Biochemist: The target is a bacterial PilZ domain-containing protein: MAKNSQEQRRFPRVPAEKAVLVKKLGDESSETLAKTRMVGGGGCMFVHHESLGVGTAVELLISLPSRVIKAQGRVVWETVAQGGTVEVGVEFLDVSAKDRRALEAAVAGAVAAVS

The starting nanobody, numbered sequentially, is: QVQLVESGGGLVQAGGSLRLSCAASGATFSLDIMTWFRQAPGKEREFVAAVLWSEGFATYLPSVKGRFTISRDNAKNTVYLQMSSLKPEDTAVYYCGGLKTGGPLRADKIDYWGQGTQVTVSS

Predicted structure:
Amino acid sequence: MAKNSQEQRRFPRVPAEKAVLVKKLGDESSETLAKTRMVGGGGCMFVHHESLGVGTAVELLISLPSRVIKAQGRVVWETVAQGGTVEVGVEFLDVSAKDRRALEAAVAGAVAAVS
Amino acid sequence: QVQLVESGGGLVQAGGSLRLSCAASGATFSLDIMTWFRQAPGKEREFVAAVLWSEGFATYLPSVKGRFTISRDNAKNTVYLQMSSLKPEDTAVYYCGGLKTGGPLRADKIDYWGQGTQVTVSS
Repeated sequence: MAKNSQEQRRFPRVPAEKAVLVKKLGDESSETLAKTRMVGGGGCMFVHHESLGVGTAVELLISLPSRVIKAQGRVVWETVAQGGTVEVGVEFLDVSAKDRRALEAAVAGAVAAVS
Repeated sequence: QVQLVESGGGLVQAGGSLRLSCAASGATFSLDIMTWFRQAPGKEREFVAAVLWSEGFATYLPSVKGRFTISRDNAKNTVYLQMSSLKPEDTAVYYCGGLKTGGPLRADKIDYWGQGTQVTVSS
């Protein structure tokens, strides 16, 4: 049985629009600025006008209400939407305990605002 | 359809300051990101700064970080570039650009462009 990477990192847990800077590891001259659509403790999803590539290792800077956090991640799924934009799902691979607490607090706040 | 119109360019002495404005009109609700690029004669159009419309998060070309500030006024659909400590190498036509969605901060990925405003920094 093969794990589906998209199922491992389905969509982020809550709707939350946060600024994210994405750098492909090994490519310091090119940054992507995007807005998340979903954020959770283990990953996020944002919309992008081109593919980053499933399996790509990335570094993310995510703007949260309390602070900007840095996460190492990997693109685990992509879906081409109408209009040719790409939904990009990222799994976080390395998040410090302090940054994880900030991320979880932001997720909790987003859930409270929706309810 | 979005239209972008830059203003505020001009001549300034080295060490001086200018504030550029970019007024957006039309279907502006479709834009996620506003940017500034610049192009010196004979050079490729270069990324300068970008801001996320909804939250004001900004990023900059390293050589202008600390000297330039991008900001937005959502009520006026206007983006600004405050330029300080200007140097002759900042001389260029400055372009406002808009992105409908996230993407690389490269000129070939920008969805809408303004006409540009000339900035000339004399020594």

Structural biologist: All structures here, and all verdicts on binding, are computed rather than measured.

Biochemist: The first trial mutates the nanobody's Leu99 to Thr, in CDR3, where leucine grazes target His49. How is the thermodynamic favourability of binding affected?

Structural biologist: It is predicted to go down, so the starting design remains the reference. Threonine makes no lasting contact, and binder Leu105 leaves target Leu33. The larger leucine may support the loop.

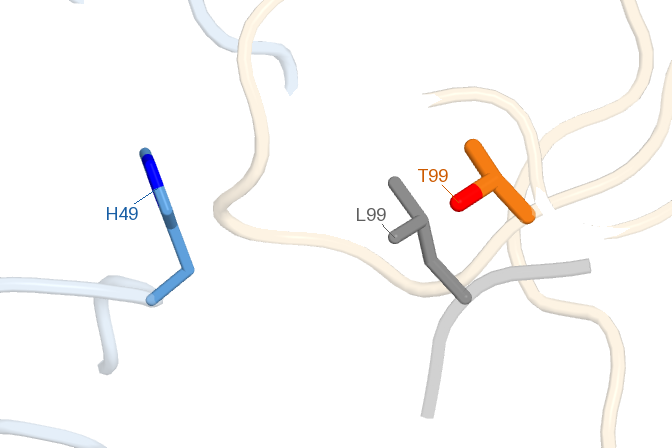
Leu99 to Thr near target His49, with the old side chain gray, the new orange and target residues blue. Dashes in these pictures mark polar contacts in a single prediction; the text counts only contacts that most of the models share.

Biochemist: CDR1's Asp32 forms a salt bridge with target Lys35. How does Asp32 to Glu look?

Structural biologist: Promising: predicted binding improves, and this becomes the reference. The longer glutamate keeps the negative charge but only brushes Lys35, so the contacts don't explain the gain.

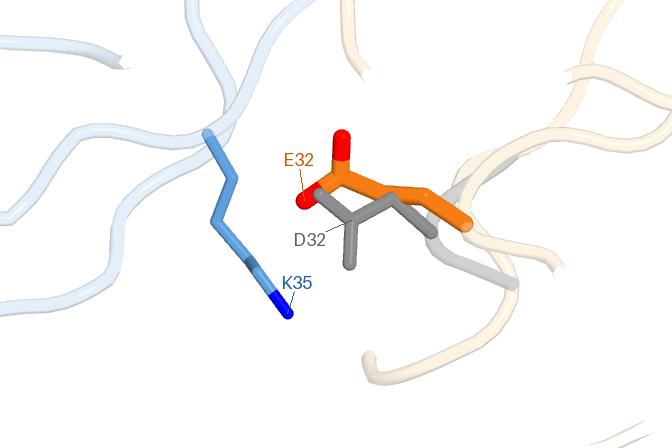
Asp32 to Glu beside target Lys35.

Biochemist: Rate Glu32 to Ala, replacing that light contact with Lys35: helps, hurts or neutral?

Structural biologist: It hurts predicted binding badly, and no reliable binding arrangement emerges. Negative charge near the lysine may matter even without a steady salt bridge.

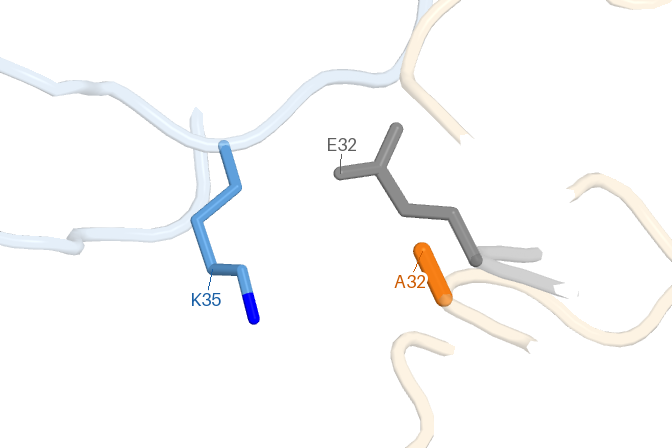
Glu32 to Ala beside target Lys35.

Biochemist: Binder Ile33 and Leu105 lie against target Leu33, while Glu55 and Leu105 hydrogen-bond to the backbones of target Ala19 and Glu31, respectively. Do Ile33 to Phe, Glu55 to Leu and Leu105 to Trp together improve affinity?

Structural biologist: No, predicted affinity drops sharply, and the docking is uncertain. Two bulky rings might crowd Leu33, and leucine cannot replace glutamate's side-chain hydrogen bond, but the effects are inseparable.

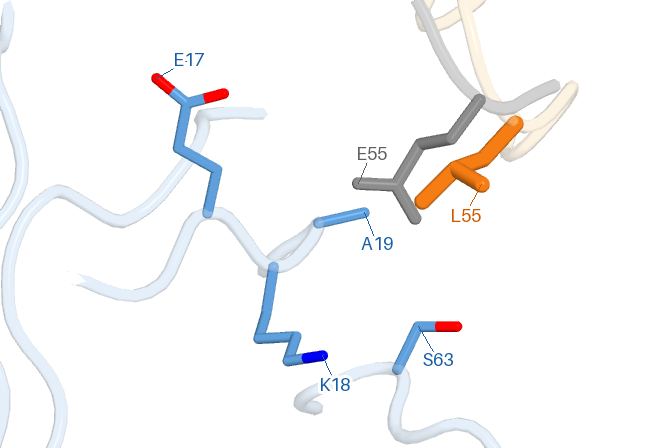
Glu55 to Leu near target Lys18 and Ala19.

Biochemist: Consider Ser54 to Glu with Phe57 to Ile, in CDR2. The serine skims target Lys35, and the ring covers Ala19, Leu21, Leu33 and Ser63. Is binding raised, lowered or preserved?

Structural biologist: Greatly lowered, by prediction, with no trustworthy placement. Isoleucine may cover that mostly hydrophobic patch poorly, though the glutamate could also be responsible.

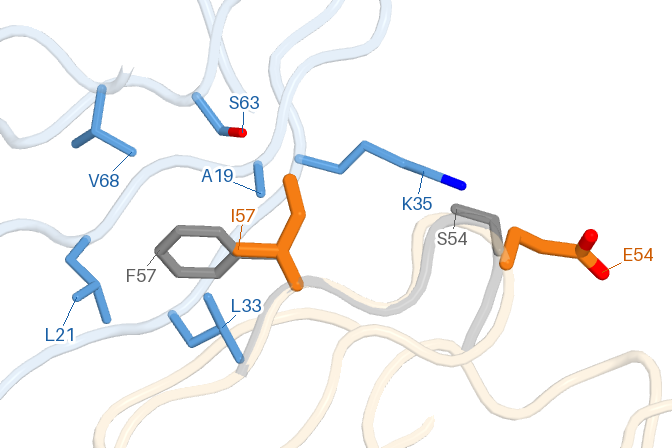
Phe57 to Ile and Ser54 to Glu, overlaid on the earlier pose, near target Leu21, Leu33 and Lys35.

Biochemist: Leu105 holds target Glu31 and Leu33, and its neighbour Arg106 rests on target Ser30. Gain, loss or no change from Leu105 to Met with Arg106 to Tyr?

Structural biologist: A predicted loss. Methionine has no persistent contact, and tyrosine just reaches target Glu50. Binder Lys109 loses its salt bridge to Glu50 and CDR2's contacts shift, suggesting that loosening CDR3 disturbs the wider interface.

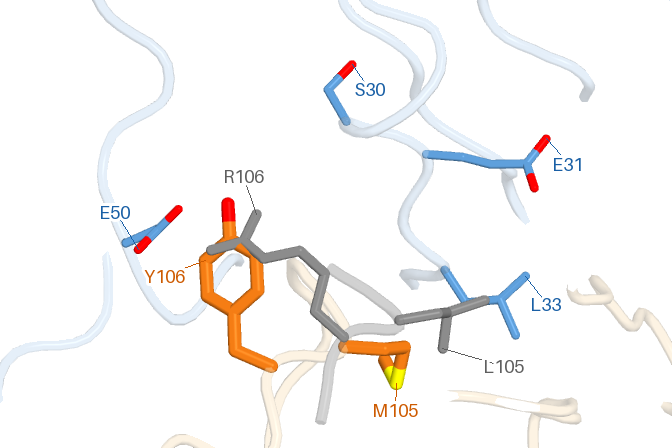
Leu105 to Met and Arg106 to Tyr near target Ser30, Glu31, Leu33 and Glu50.

Biochemist: How does Phe57 to Trp, over target Ala19, Leu21, Leu33 and Ser63, affect the favourability of binding?

Structural biologist: It goes down in the model. Tryptophan touches the same residues, so contacts give no explanation; perhaps the larger ring fits less comfortably.

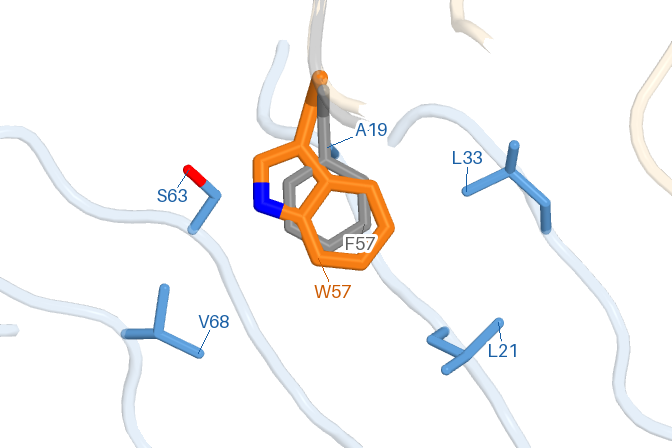
Phe57 to Trp near target Ala19, Leu21, Leu33 and Ser63.

Biochemist: Glu55 hydrogen-bonds to target Ala19's backbone, and Gly102 to His49's. How does Glu55 to Asp with Gly102 to Ser look?

Structural biologist: Poor; computed binding deteriorates. Both bonds disappear: the shorter aspartate hardly reaches Ala19, and serine meets target Ala34 instead. Binder Pro104 also leaves target His48, and the Lys109 salt bridge breaks. These losses may go uncompensated.

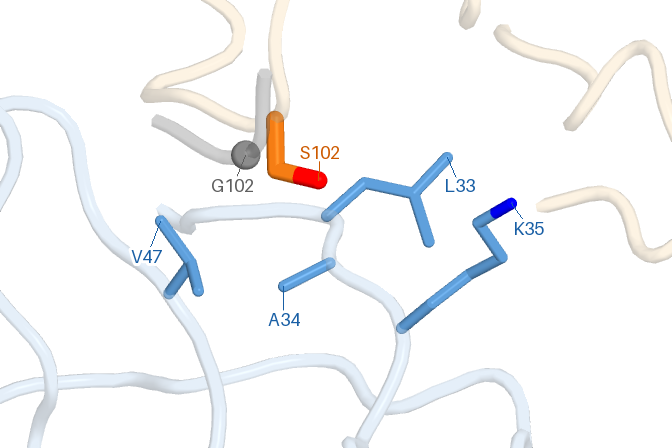
Gly102 to Ser near target Ala34 and Lys35.

Biochemist: Rate Leu52 to Met, Gly102 to Leu and Lys109 to Arg together. Leu52 contacts target Ala19 and Lys35, Gly102 bonds to His49, and Lys109 touches His49 and pairs with Glu50.

Structural biologist: They help predicted binding, and all three enter the reference. Methionine adds target Leu33, Leu102 settles against Ala34 and Lys35, and Phe57 gains Val68. Arginine merely grazes His49, and Pro104 leaves His48. Extra nonpolar packing plausibly outweighs the lost hydrogen bond and salt bridge, though no single mutation can claim credit.

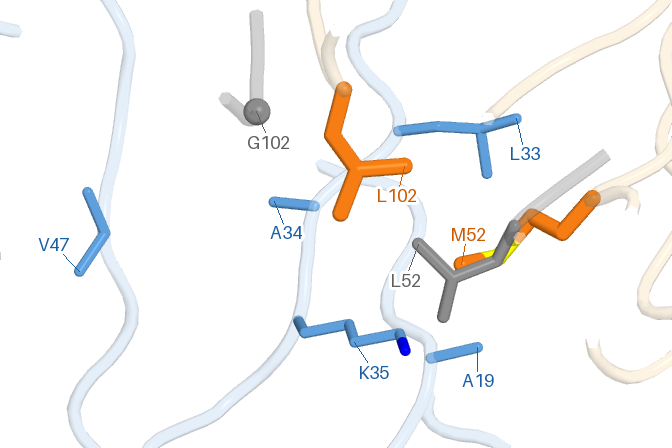
Leu52 to Met and Gly102 to Leu near target Ala19, Leu33, Ala34 and Lys35.

Biochemist: Does Leu102 to Asn, against target Ala34 and Lys35, improve affinity?

Structural biologist: No, it is expected to drop. Asparagine keeps Ala34 but loses Lys35, although Met52 now also reaches Ala34. Leucine probably suits the hydrocarbon part of the lysine better than an amide does.

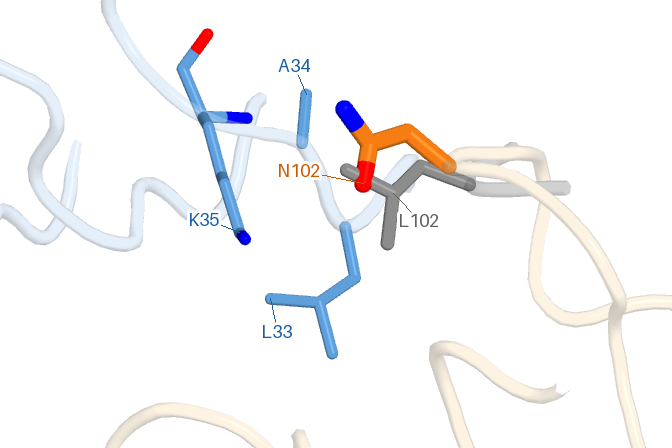
Leu102 to Asn beside target Ala34 and Lys35.

Biochemist: Consider Ser54 to Thr, Phe57 to Tyr and Thr59 to Val. Ser54 brushes target Lys35, Phe57 covers the patch around Leu21, and Thr59 touches Leu21. What happens to binding?

Structural biologist: The prediction falls steeply. All three keep their contacts, and tyrosine adds a hydrogen bond to target Leu61's backbone, so the contacts don't account for the decline.

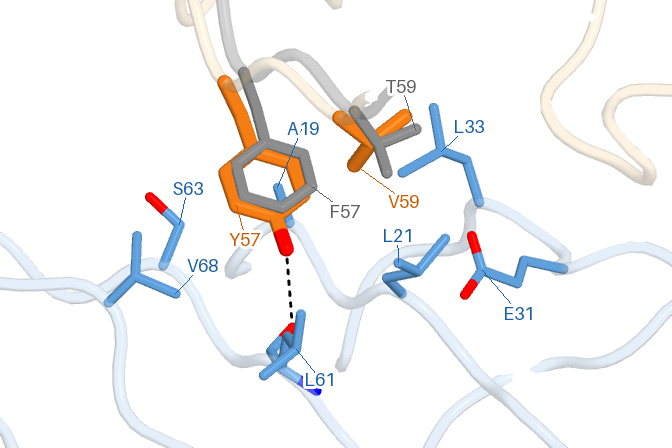
Phe57 to Tyr and Thr59 to Val near target Leu21, Leu33 and Leu61.

Biochemist: Gly103 makes a backbone hydrogen bond with target Leu33. Gain, loss or no change from Gly103 to Leu?

Structural biologist: A large predicted loss. The nanobody shifts, and the backbone bonds to target Leu33 and Glu31 both vanish, as do some CDR2 contacts. New ones, including a salt bridge from Glu32 to target Lys35, don't compensate. This close approach to the target strand probably leaves no room for a large side chain.

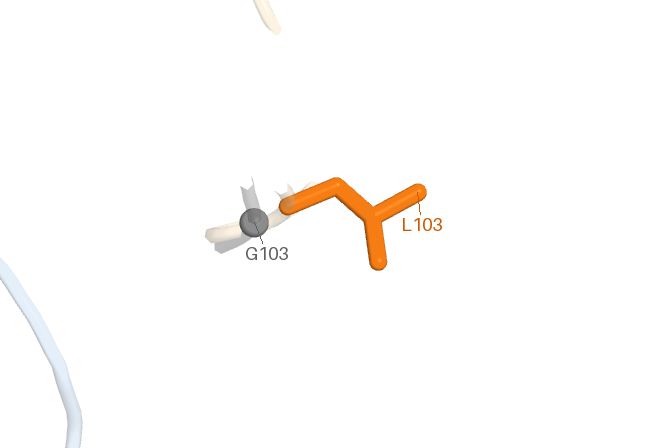
Gly103 to Leu, with the old binder overlaid on the new pose and no target residue close enough to draw.

Biochemist: Leu105 bonds to target Glu31's backbone and leans on Leu33. How does Leu105 to Met alone affect favourability?

Structural biologist: The computed favourability goes down. Methionine still meets Leu33, but the backbone bond is gone. Branched leucine may position the loop better than a flexible chain can.

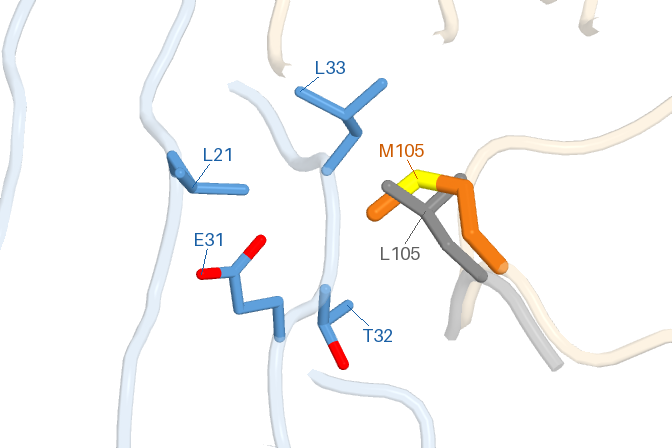
Leu105 to Met near target Glu31 and Leu33.

Biochemist: Binder Ile33 touches target Leu33, and Thr59 touches target Leu21. How does Ile33 to Pro with Thr59 to Gln look?

Structural biologist: Very poor; predicted binding deteriorates sharply. Both contacts survive, and Leu102 also reaches Leu33, leaving no obvious cause. Proline might strain CDR1, but its effect isn't isolated.

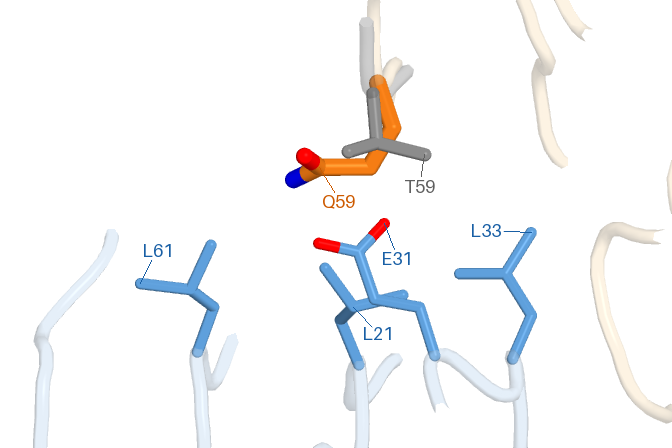
Thr59 to Gln near target Leu21 and Glu31.

Biochemist: Rate Arg109 to Phe, where arginine lightly touches target His49.

Structural biologist: It hurts, according to the model. The ring finds no steady partner. Positive charge may be useful in the vicinity of target Glu50, even without a salt bridge.

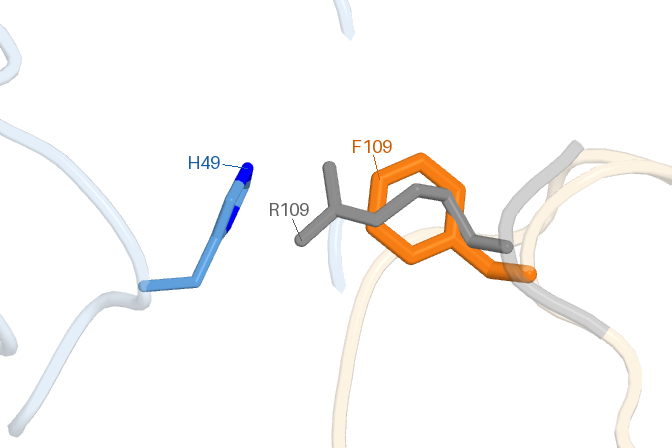
Arg109 to Phe near target His49.

Biochemist: Phe57 spans target Ala19, Leu21, Leu33, Ser63 and Val68. Does Phe57 to Leu improve affinity?

Structural biologist: No, modelled affinity drops. Leucine trades Ser63 for Val20, and Glu32 and Thr59 gain contacts, but CDR3 loses both backbone bonds and Leu105's contact with target Leu33. The phenyl ring may set the alignment that CDR3 needs.

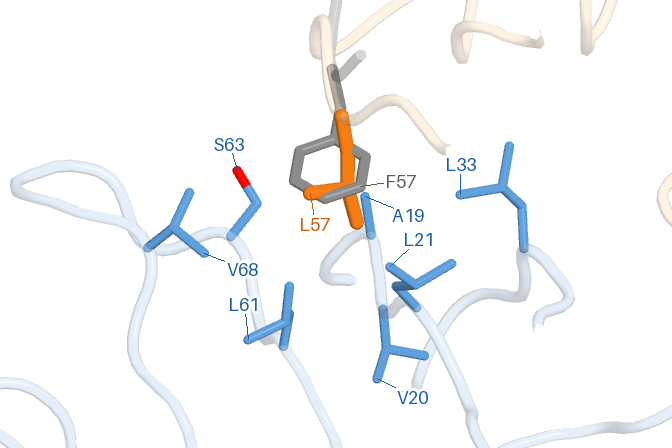
Phe57 to Leu near target Val20, Leu21, Leu33 and Ser63.

Biochemist: Consider Phe29 to Ser with Thr59 to Tyr. Phe29, in CDR1, has no regular target contact, while Thr59 touches Leu21. Is binding raised, lowered or preserved?

Structural biologist: Raised, in the prediction, and both join the reference. Tyrosine reaches across target Leu21, Glu31 and Leu61 and hydrogen-bonds to Glu31, while serine stays clear. A ring with a polar tip seems suited to this mixed surface, though Ser29 could contribute indirectly.

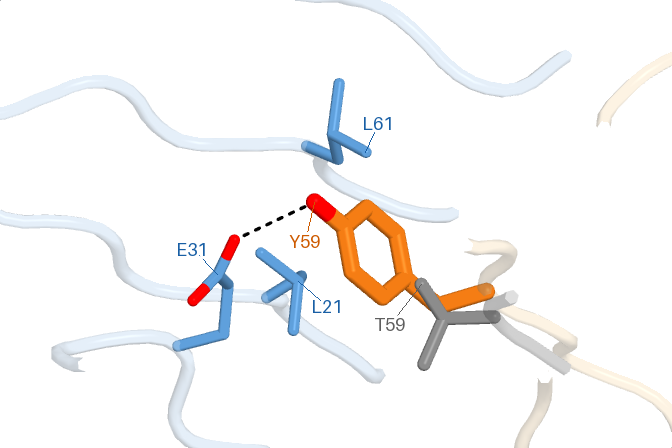
Thr59 to Tyr beside target Leu21, Glu31 and Leu61.

Biochemist: Ser54 skims target Lys35, Phe57 covers the Leu21 patch, and Leu102 meets Ala34 and Lys35. Gain, loss or no change from Ser54 to Ala, Phe57 to Trp and Leu102 to Ile?

Structural biologist: A heavy predicted loss, with no dependable model of the complex. Tryptophan was already unfavourable alone, and the other mutations may add to that.

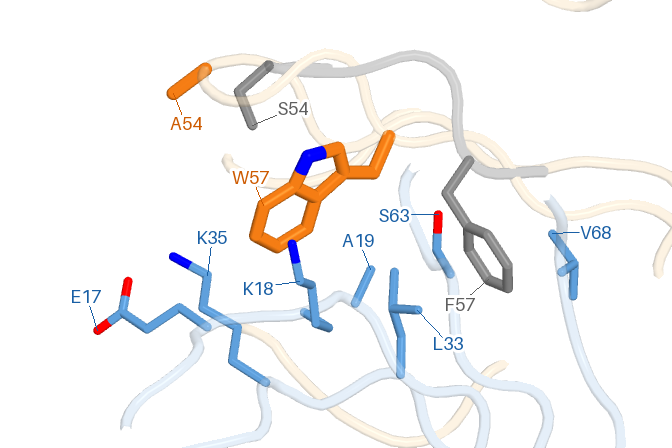
Phe57 to Trp and Ser54 to Ala near target Ala19, Leu33 and Lys35.

Biochemist: Which design is best overall?

Structural biologist: The one carrying Ser29, Glu32, Met52, Tyr59, Leu102 and Arg109. It has a confidently modelled interface and is predicted to bind far better than the start: QVQLVESGGGLVQAGGSLRLSCAASGATSSLEIMTWFRQAPGKEREFVAAVMWSEGFAYYLPSVKGRFTISRDNAKNTVYLQMSSLKPEDTAVYYCGGLKTLGPLRADRIDYWGQGTQVTVSS

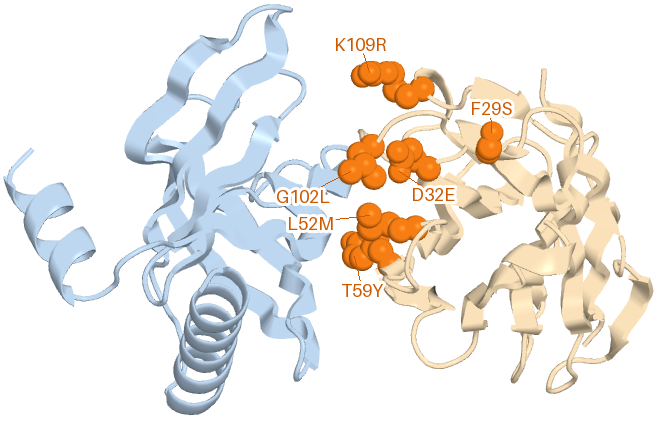
The final complex, target pale blue and binder pale orange, with side chains that differ from the start as orange spheres.

Biochemist: What does this target want from a binder?

Structural biologist: The predictions favor nonpolar coverage of its strands around Ala19, Leu21, Leu33 and Ala34, supplied by the binder's Ile33, Met52, Phe57 and Leu102, with Tyr59 adding packing and a hydrogen bond to target Glu31. In CDR3, they favor tiny Gly103 and branched Leu105, whose backbones pair with target Leu33 and Glu31. At the edges, they prefer glutamate at binder position 32, arginine over phenylalanine at 109, and leucine over threonine at 99. They argue against replacing Phe57 with tryptophan or leucine, putting bulk at 103, placing a polar amide at 102, or accepting new contacts at the expense of those backbone bonds.